# Recognition of a YopX domain protein by a helical minibinder

The starting design, an 87-residue minibinder, laid three helices against the strands and loops of a YopX protein domain-containing protein from Bacillota. Nothing here was measured: structures and outcomes alike were predicted.

Target sequence: MKTIDVFQCELNKTIPLEYIGSVKYIGESFGVDSLTNDYEYNIVKDDNGDLKVVDDSEEDYLYDLMNPRPTNNSSLGGKFYYVDDPDGILANVGIEEYNN

Starting design: QQQQQQEQQLLERYKPLSLKEAKFYFNELKSSVNILKNSKLKSSFKKRLITQRIKRLILYLKPYAKTNKKYRITLIKAIIAFKKIQQ

Modelled complex:
């Protein structure tokens, strides 16, 4: 099981979280610490079993993986395409492969 | 003491916001709390997304509000409204 270290603000320390794969975000950049067009982000599984994006903040947060956008609709957001999906989990969620 | 030291470490991680950035994030906080208050959200997942976003916005806004009384009151009102929704 591969892990990556992710900062946990509530604990004020970094912990290892299970690495699931990585995605590229294609769409309108939004938020200061959210998602930027054409950037790649790791997907991890937290202690609760939730799939989370290690976004621009370098902390793990929940996103609608099929429709990533800000909750107040200040942007239409974009789409994730998987770049690395070693166990097929991201494909099984419905995320399409990034084709360059 | 411990709490103050931990708060200082978090302040150093989350840089102070400019006035423009703070206004943008306060507007997002206000609209996110309003979206959560509207019981039109049927999806438990969407409620969790918005809840997480609100917590994240409060975290980013606390350092700014600490030095600005108007925004401190605004932040406290949003926190109270948010806690009422969570019960």
């Amino acid at each position: 099981m591969k892990t990556i270290d992710v900062f946990q603000c509530e604990l004020n320390k970094t912990i290892p979280l299970e690495y699931i794969g990585s995605v590229k975000y294609i769409g309108e950049s939004f938020g200061v610490d959210s998602l930027t067009n054409d950037y790649e982000y790791n997907i991890v599984k937290d202690d609760n079993g939730d799939l989370k994006v290690v976004d621009d903040s370098e902390e793990d947060y929940l996103y609608d993986l099929m429709n990533p956008r800000p909750t107040n609709n200040s942007s239409l957001g974009g789409k994730f395409y998987y770049v690395d999906d070693p166990d097929g989990i991201l494909a099984n969620v419905g995320i399409e492969e990034y084709n360059n | 003491q411990q709490q103050q030291q931990q708060e200082q470490q978090l302040l150093e991680r989350y840089k102070p916001l400019s006035l423009k950035e703070a206004k943008f994030y306060f507007n997002e906080l206000k609209s996110s709390v309003n979206i959560l208050k509207n019981s039109k959200l049927k999806s438990s997942f969407k409620k969790r997304l918005i809840t997480q976003r609100i917590k994240r916005l409060i975290l980013y806004l606390k350092p700014y509000a600490k030095t600005n009384k108007k925004y401190r009151i605004t932040l406290i009102k949003a926190i109270i409204a948010f806690k009422k929704i969570q019960q």

Binder helix 1 approached target N12 and E59, while helix 2 met the target loops carrying V32 and N72. Helix 3 covered target Y61, L62 and Y63, extending arginines toward target D50 and D55. Each new design was made from the best design so far, initially this one.

## The hydrophobic patch and its acidic border

Y25M+R48F replaced a tyrosine that packed against target V32 and hydrogen-bonded to its backbone, and an arginine that paired with target D50 beside L62. The variant showed greatly reduced predicted binding, with no reliable placement. Both replacements kept hydrophobic bulk, so the lost polar groups may have mattered.

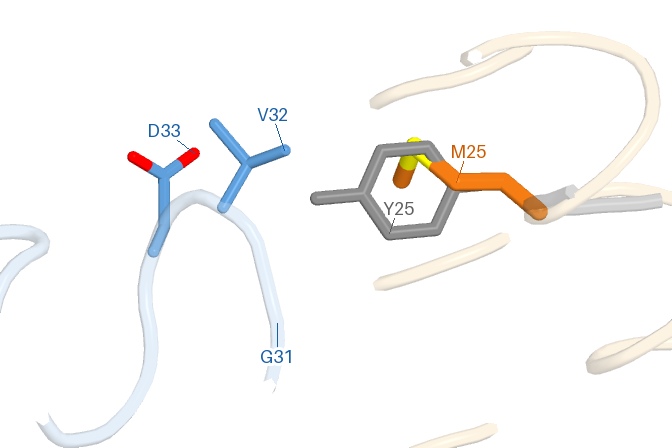
Y25M overlaid on the earlier pose, with the old side chain gray, the new one orange and target G31, V32 and D33 blue. Here and below, any dashes link polar atoms that lie close in one sampled model; the description keeps to bonds found in a majority of the models.

R13Q+Y14E+R53F+R56K altered two partners of target E59, binder R13 and Y14, along with arginines that reached target S34 and D55. Predicted affinity was far lower than for the start, and the pose was uncertain. Removing positive charge while adding a carboxylate plausibly suited this acidic surface poorly.

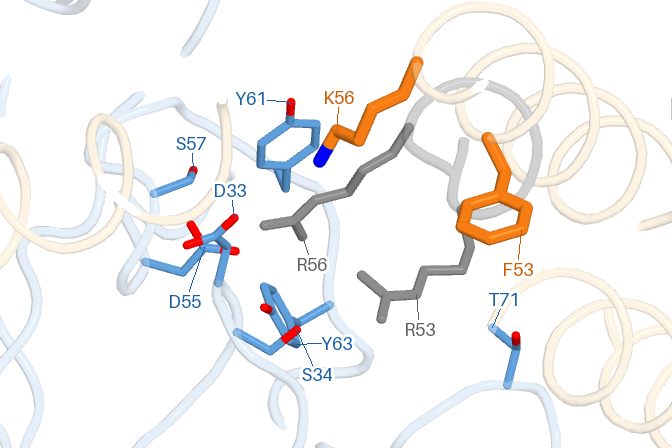
R56K and R53F on the earlier pose, near target S34, D55 and T71.

Q9M+Y14W+E28S+R56Y changed residues touching target N12, E59, N72 and D55, respectively. The model expected binding to fall sharply and settled on no clear arrangement. Tyrosine could not reproduce the salt bridge of binder R56, one possible cause among several.

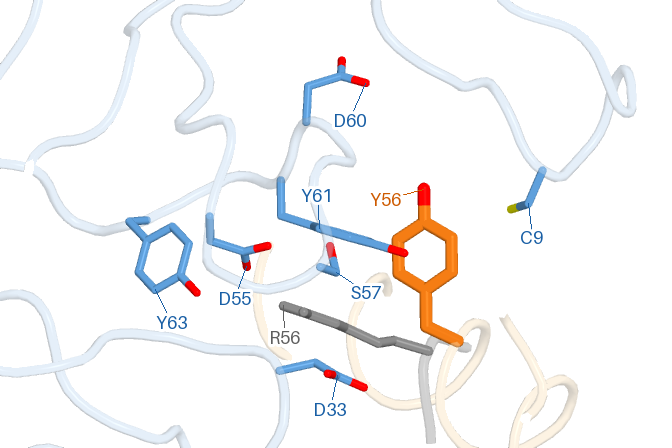
R56Y on the earlier pose, near target D33, D55 and Y61.

Q6R+F45R+R48I+R56Y replaced a glutamine grazing target N12, a phenylalanine against target Y63 and D64, and the arginines paired with target D50 and D55. The computed verdict was strongly detrimental, and no dependable complex emerged. Giving up salt bridges and aromatic packing together probably undermined helix 3's hold.

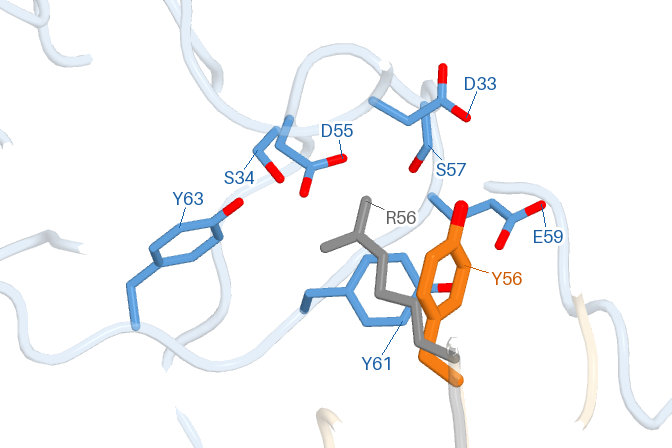
R56Y on the earlier pose, beside target D55, Y61 and Y63.

In L10M+E28S+Q52M+Y60K, the original residues lay by target C9, N72, L62 and D33, respectively. With these substitutions, predicted affinity fell steeply, leaving the new contacts unresolved. Methionine lacked the amide through which binder Q52 had bonded to the backbone of target L62, which may have contributed.

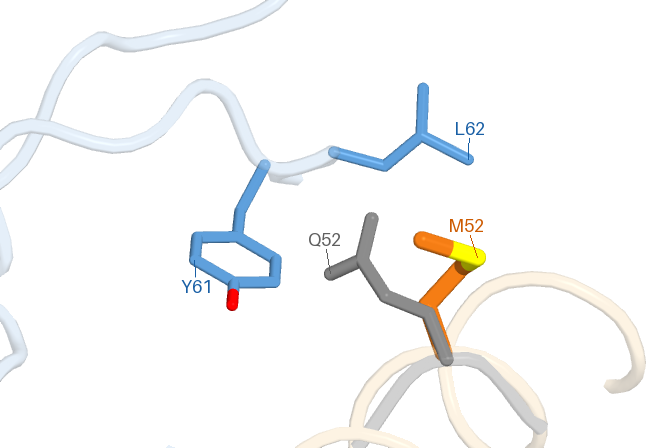
Q52M on the earlier pose, beside target Y61 and L62.

## The flanking loops and strands

E21Q+Y60A replaced a glutamate that brushed target V32 and a tyrosine hydrogen-bonded to target D33. The prediction was that this variant might well bind far less tightly than the start. Without a trustworthy pose, the contacts could not distinguish the lost charge from the lost ring as a cause.

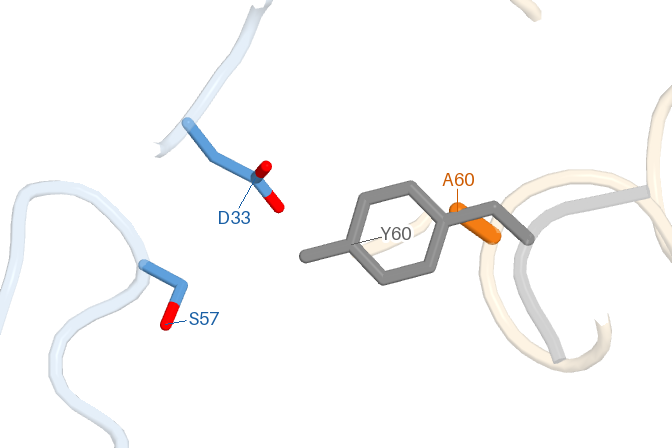
Y60A with target D33 and S57.

Q9H+L10I+E28R+Q52M changed two residues near target N12, one against target N72 and the glutamine bonded to target L62. The variant showed much weaker modelled binding and no settled orientation. Q52M again accompanied a loss, suggesting a role for the amide without isolating it.

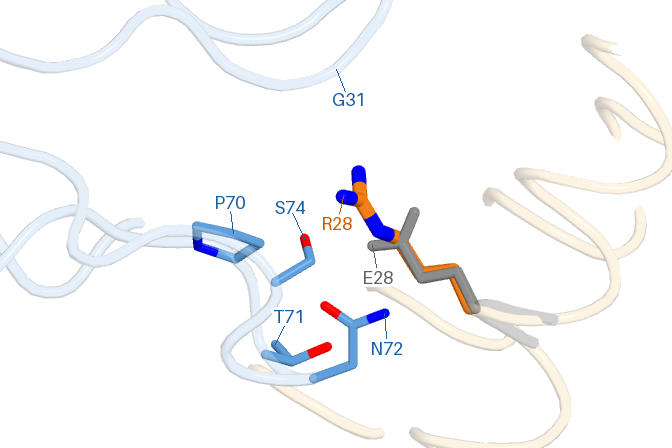
E28R on the earlier pose, near target T71, N72 and S74.

Q9R+S32G replaced the hydrogen-bond partners of target N12 and T71. Against the best design so far, computed affinity was much lower, and placement was unreliable. Glycine removed a hydroxyl and may have loosened helix 2, although the longer arginine could also have interfered.

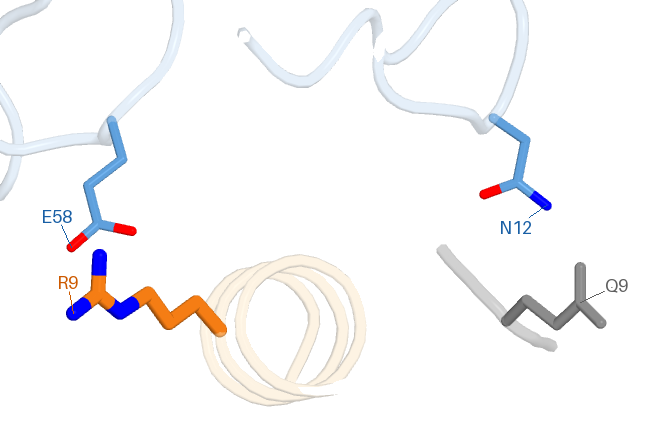
Q9R on the earlier pose, near target N12 and E58.

R13K+L49F altered an arginine that engaged target E59 and the S57 backbone, and a leucine resting on target L62, Y63 and D64. The model expected a large fall in binding and gave no firm pose. Charge and hydrophobicity were both preserved, so side-chain shape or hydrogen-bond geometry probably mattered.

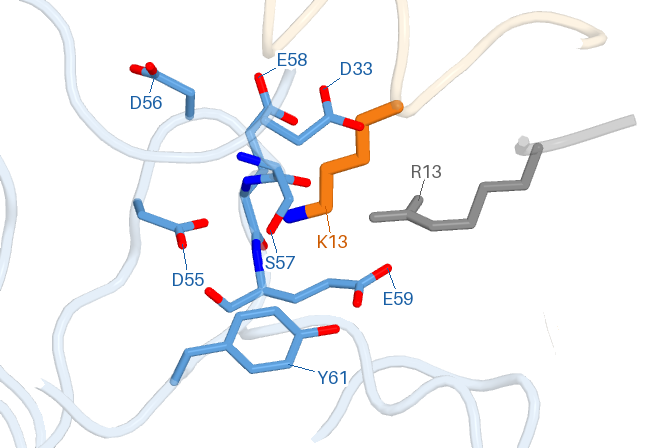
R13K on the earlier pose, near target S57, E58 and E59.

E21D+S32Q+F45M+R56Y changed residues adjoining target V32, T71, Y63 and D55, respectively. The combination was predicted to be severely detrimental, with no well-defined interface. Loss of the arginine was again a plausible cause, though never separated from the accompanying substitutions.

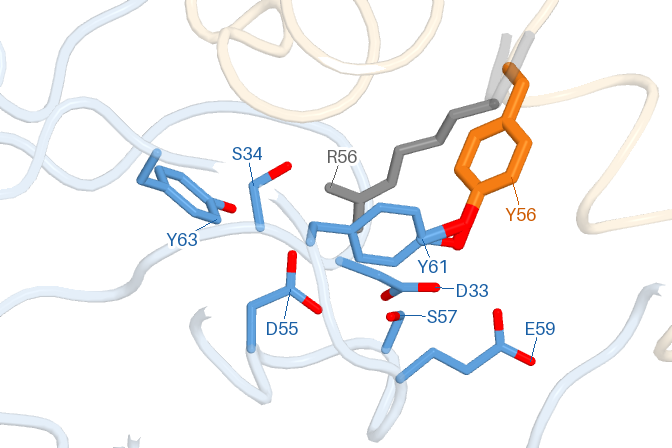
R56Y with target D33, D55, Y61 and Y63.

Y25W+Q52I replaced residues that combined packing with backbone hydrogen bonds, at target V32 and L62 respectively. With this pair, predicted affinity dropped far below that of the start, and the binder could not be placed with confidence. A larger ring and a branched hydrocarbon may have been unable to preserve those bonds.

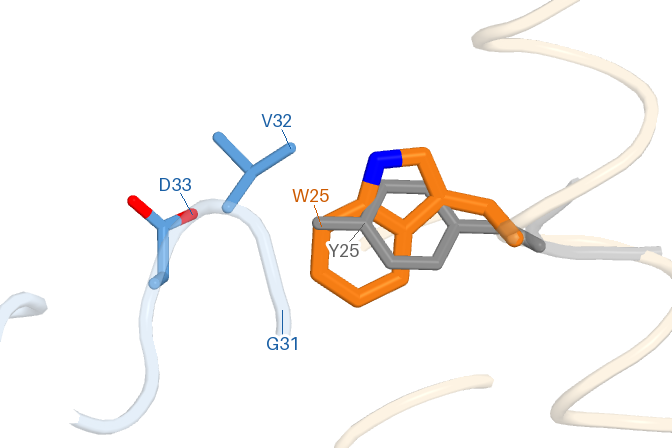
Y25W on the earlier pose, beside target G31, V32 and D33.

## Helix 3 between target T71 and C9

R53F+L59R replaced an arginine that bonded to target S34 and leaned on T71, and a leucine against target C9. The modelled variant appeared likely to bind less tightly than the start. Binder F53 rested on target T71, and binder R59 formed salt bridges with target D33 and E59. However, the pose shifted, and binder R13 and Y14 lost their polar links to target E59, perhaps outweighing the new pairings.

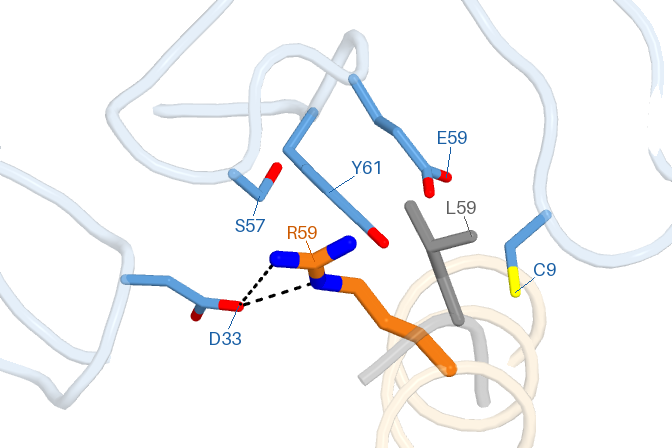
L59R near target C9, D33 and E59, with the old binder laid onto the new pose.

Q6K+R53D changed the glutamine skimming target E10 and N12, and the same arginine at target S34 and T71. The variant showed improved predicted binding and became the best design so far. Binder D53 hydrogen-bonded to both the side chain and backbone of target T71, whereas binder K6 only grazed target E58. Binder E28 gained bonds to target N72 and S74, and binder R56 took over target S34, although binder Y14 lost its bond to target E59. A short hydrogen-bond acceptor seemed to suit the T71 loop, but the lysine's contribution was not separated.

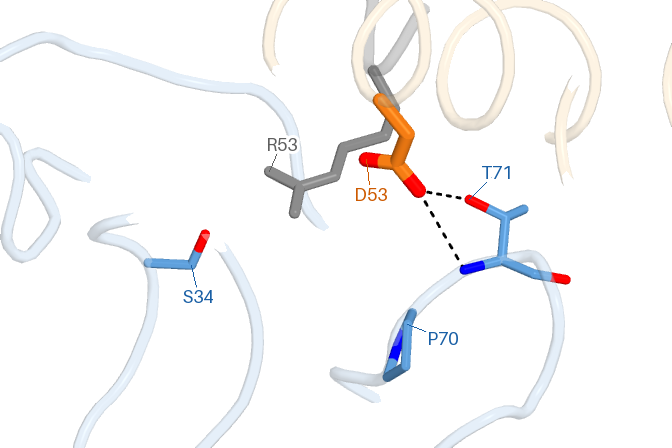
R53D with target S34, P70 and T71.

On that background, L11E+L59R replaced one leucine without steady target contact and another now only brushing target C9. Predicted affinity was higher, and both substitutions were carried forward. Binder E11 stayed out of contact, while binder R59 lay against target C9 and hydrogen-bonded to target Y61. Helix 1 gained packing on target F7, though binder D53 lost its backbone bond. The contrast with R53F+L59R suggested that the value of R59 depended on the surrounding sequence, or that R53F had masked it.

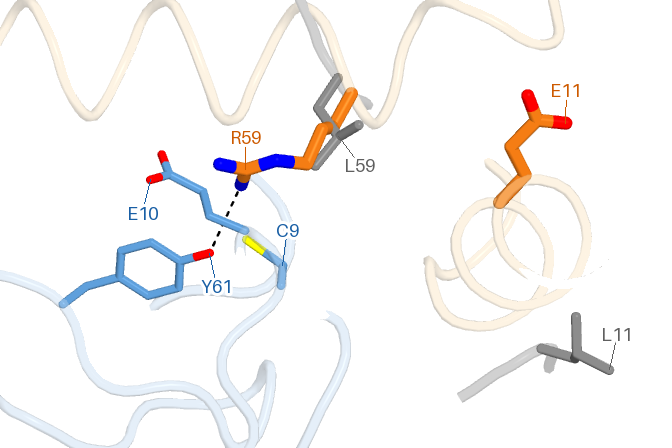
L59R and L11E with target C9, E10 and Y61.

## Around target L62 and the D33 loop

Y14N+F45Y replaced a tyrosine once more bonded to target E59 and a phenylalanine against target L62 and D64. The model expected binding to fall steeply. In a shifted pose, binder N14 only skimmed target D56 and E58, binder Y45 had no steady contact, and packing on target F7 was lost. Shortening residue 14 may have unseated helix 1.

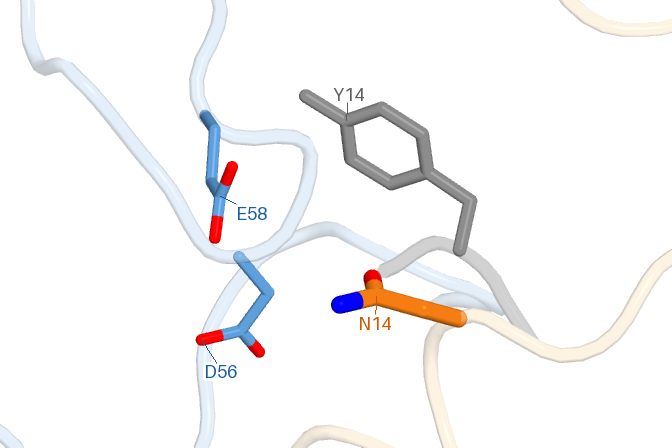
Y14N near target D56 and E58, with the old binder laid onto the new pose.

Y25S+R56E changed the tyrosine covering target G31 and V32, and the arginine linking target V32, D33, S34, D55 and Y61. The computed verdict was heavily detrimental, without a credible pose. Glutamate would probably have repelled target D55, while serine offered little of the ring's packing surface.

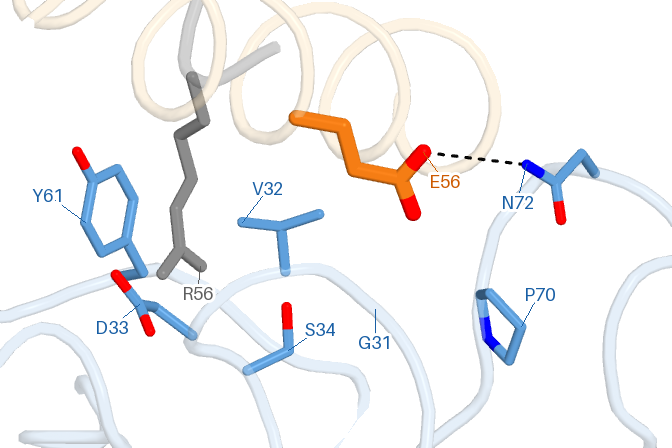
R56E with target V32, D33, S34 and Y61.

K6D+I35V+F45T+K55L replaced lysines lightly touching target N12 and E10, an isoleucine against target N72 and the phenylalanine on target L62 and D64. With these substitutions, expected affinity fell sharply, and the arrangement became uncertain. Smaller packing groups and less positive charge facing an acidic target were both plausible causes.

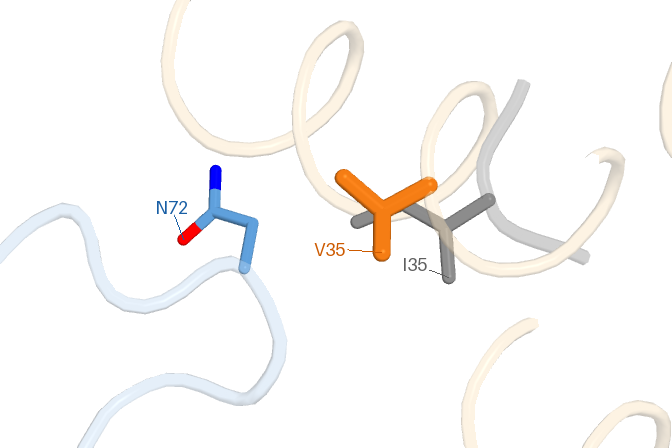
I35V on the earlier pose, beside target N72.

K20S+F45Y+R48K+Y60R altered a lysine without steady contact and the partners of target D64, D50 and D33, respectively. By prediction, the variant might well bind as tightly as the best design so far, and it was not carried forward. Binder Y45 kept its packing and bonded to the backbone of target Y63, binder K48 preserved the bridge to target D50, and binder R60 paired with target D33. Retained chemistry may explain the tolerance, but the contacts did not explain why added bonds brought no gain. The result also pointed toward Y14N as the likelier problem in Y14N+F45Y.

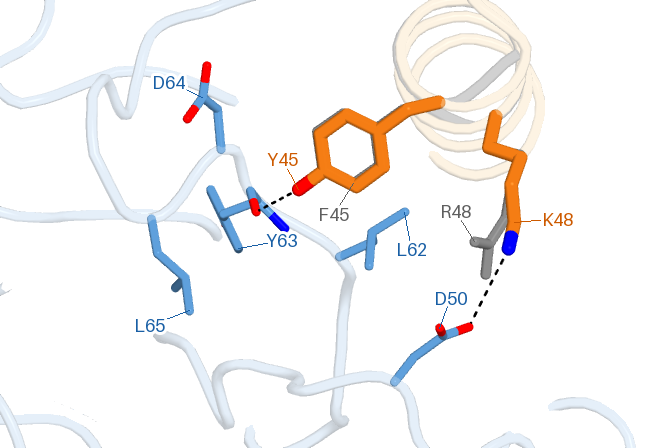
F45Y and R48K with target D50, L62, Y63 and D64.

P16K+I35L+K46E+Y60A replaced a proline without steady contact, the isoleucine on target N72, a lysine grazing target T71 and the tyrosine on target V32 and D33. The variant showed improved predicted binding and was kept. Binder L35 reached both target T71 and N72, binder K16 and E46 made no steady contact, and binder A60 only brushed target V32. Helix 1 changed partners: binder K6 paired with target E59, and binder R13 gave up contacts with target F7 and S57 while pairing with target D33. Removing the tyrosine may have opened access to that aspartate, though no substitution was isolated and Y60A had fared poorly alongside E21Q in the starting background.

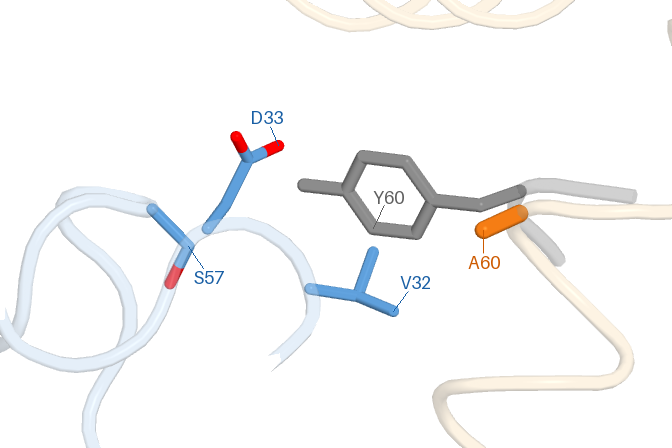
Y60A with target V32, D33 and S57.

## The interface as a whole

The best design overall carried Q6K+L11E+P16K+I35L+K46E+R53D+L59R+Y60A. It was predicted to bind far better than the start, with a confidently modelled interface.

Final design: QQQQQKEQQLEERYKKLSLKEAKFYFNELKSSVNLLKNSKLKSSFEKRLITQDIKRLIRALKPYAKTNKKYRITLIKAIIAFKKIQQ

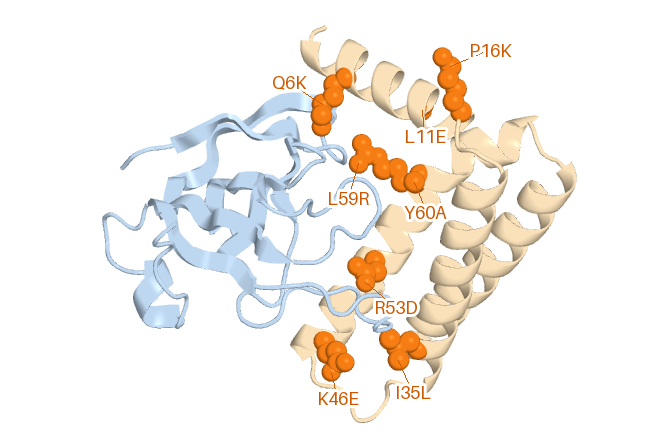
The final complex, with the target pale blue, the binder pale orange and side chains differing from the start as orange spheres.

The predictions favored an interface carried by helix 3. Its hydrophobic side chains, an aromatic at binder position 45 and leucine at 49, covered the patch around target L62, while glutamine at 52 bonded to that residue's backbone. Positive charges flanked them: arginine, or perhaps lysine, at 48 for target D50, and arginines at 56 and 59 for target D55 and E59.

At the target's T71 loop, the predictions favored hydrogen-bond acceptors at binder positions 28 and 53, with leucine packing from 35. Binder Y14 and Y25 covered target V32, and binder K6 and R13 met nearby acids, while the ring at binder position 60 was dispensable in the final background.

The predictions argued against replacing binder R13, Y14, Y25, Q52 or R56, removing the ring at 45, or putting a hydrophobic residue at 48. Every design that did so fared far worse, although each carried several substitutions, so these cautions remained inferences from recurring patterns.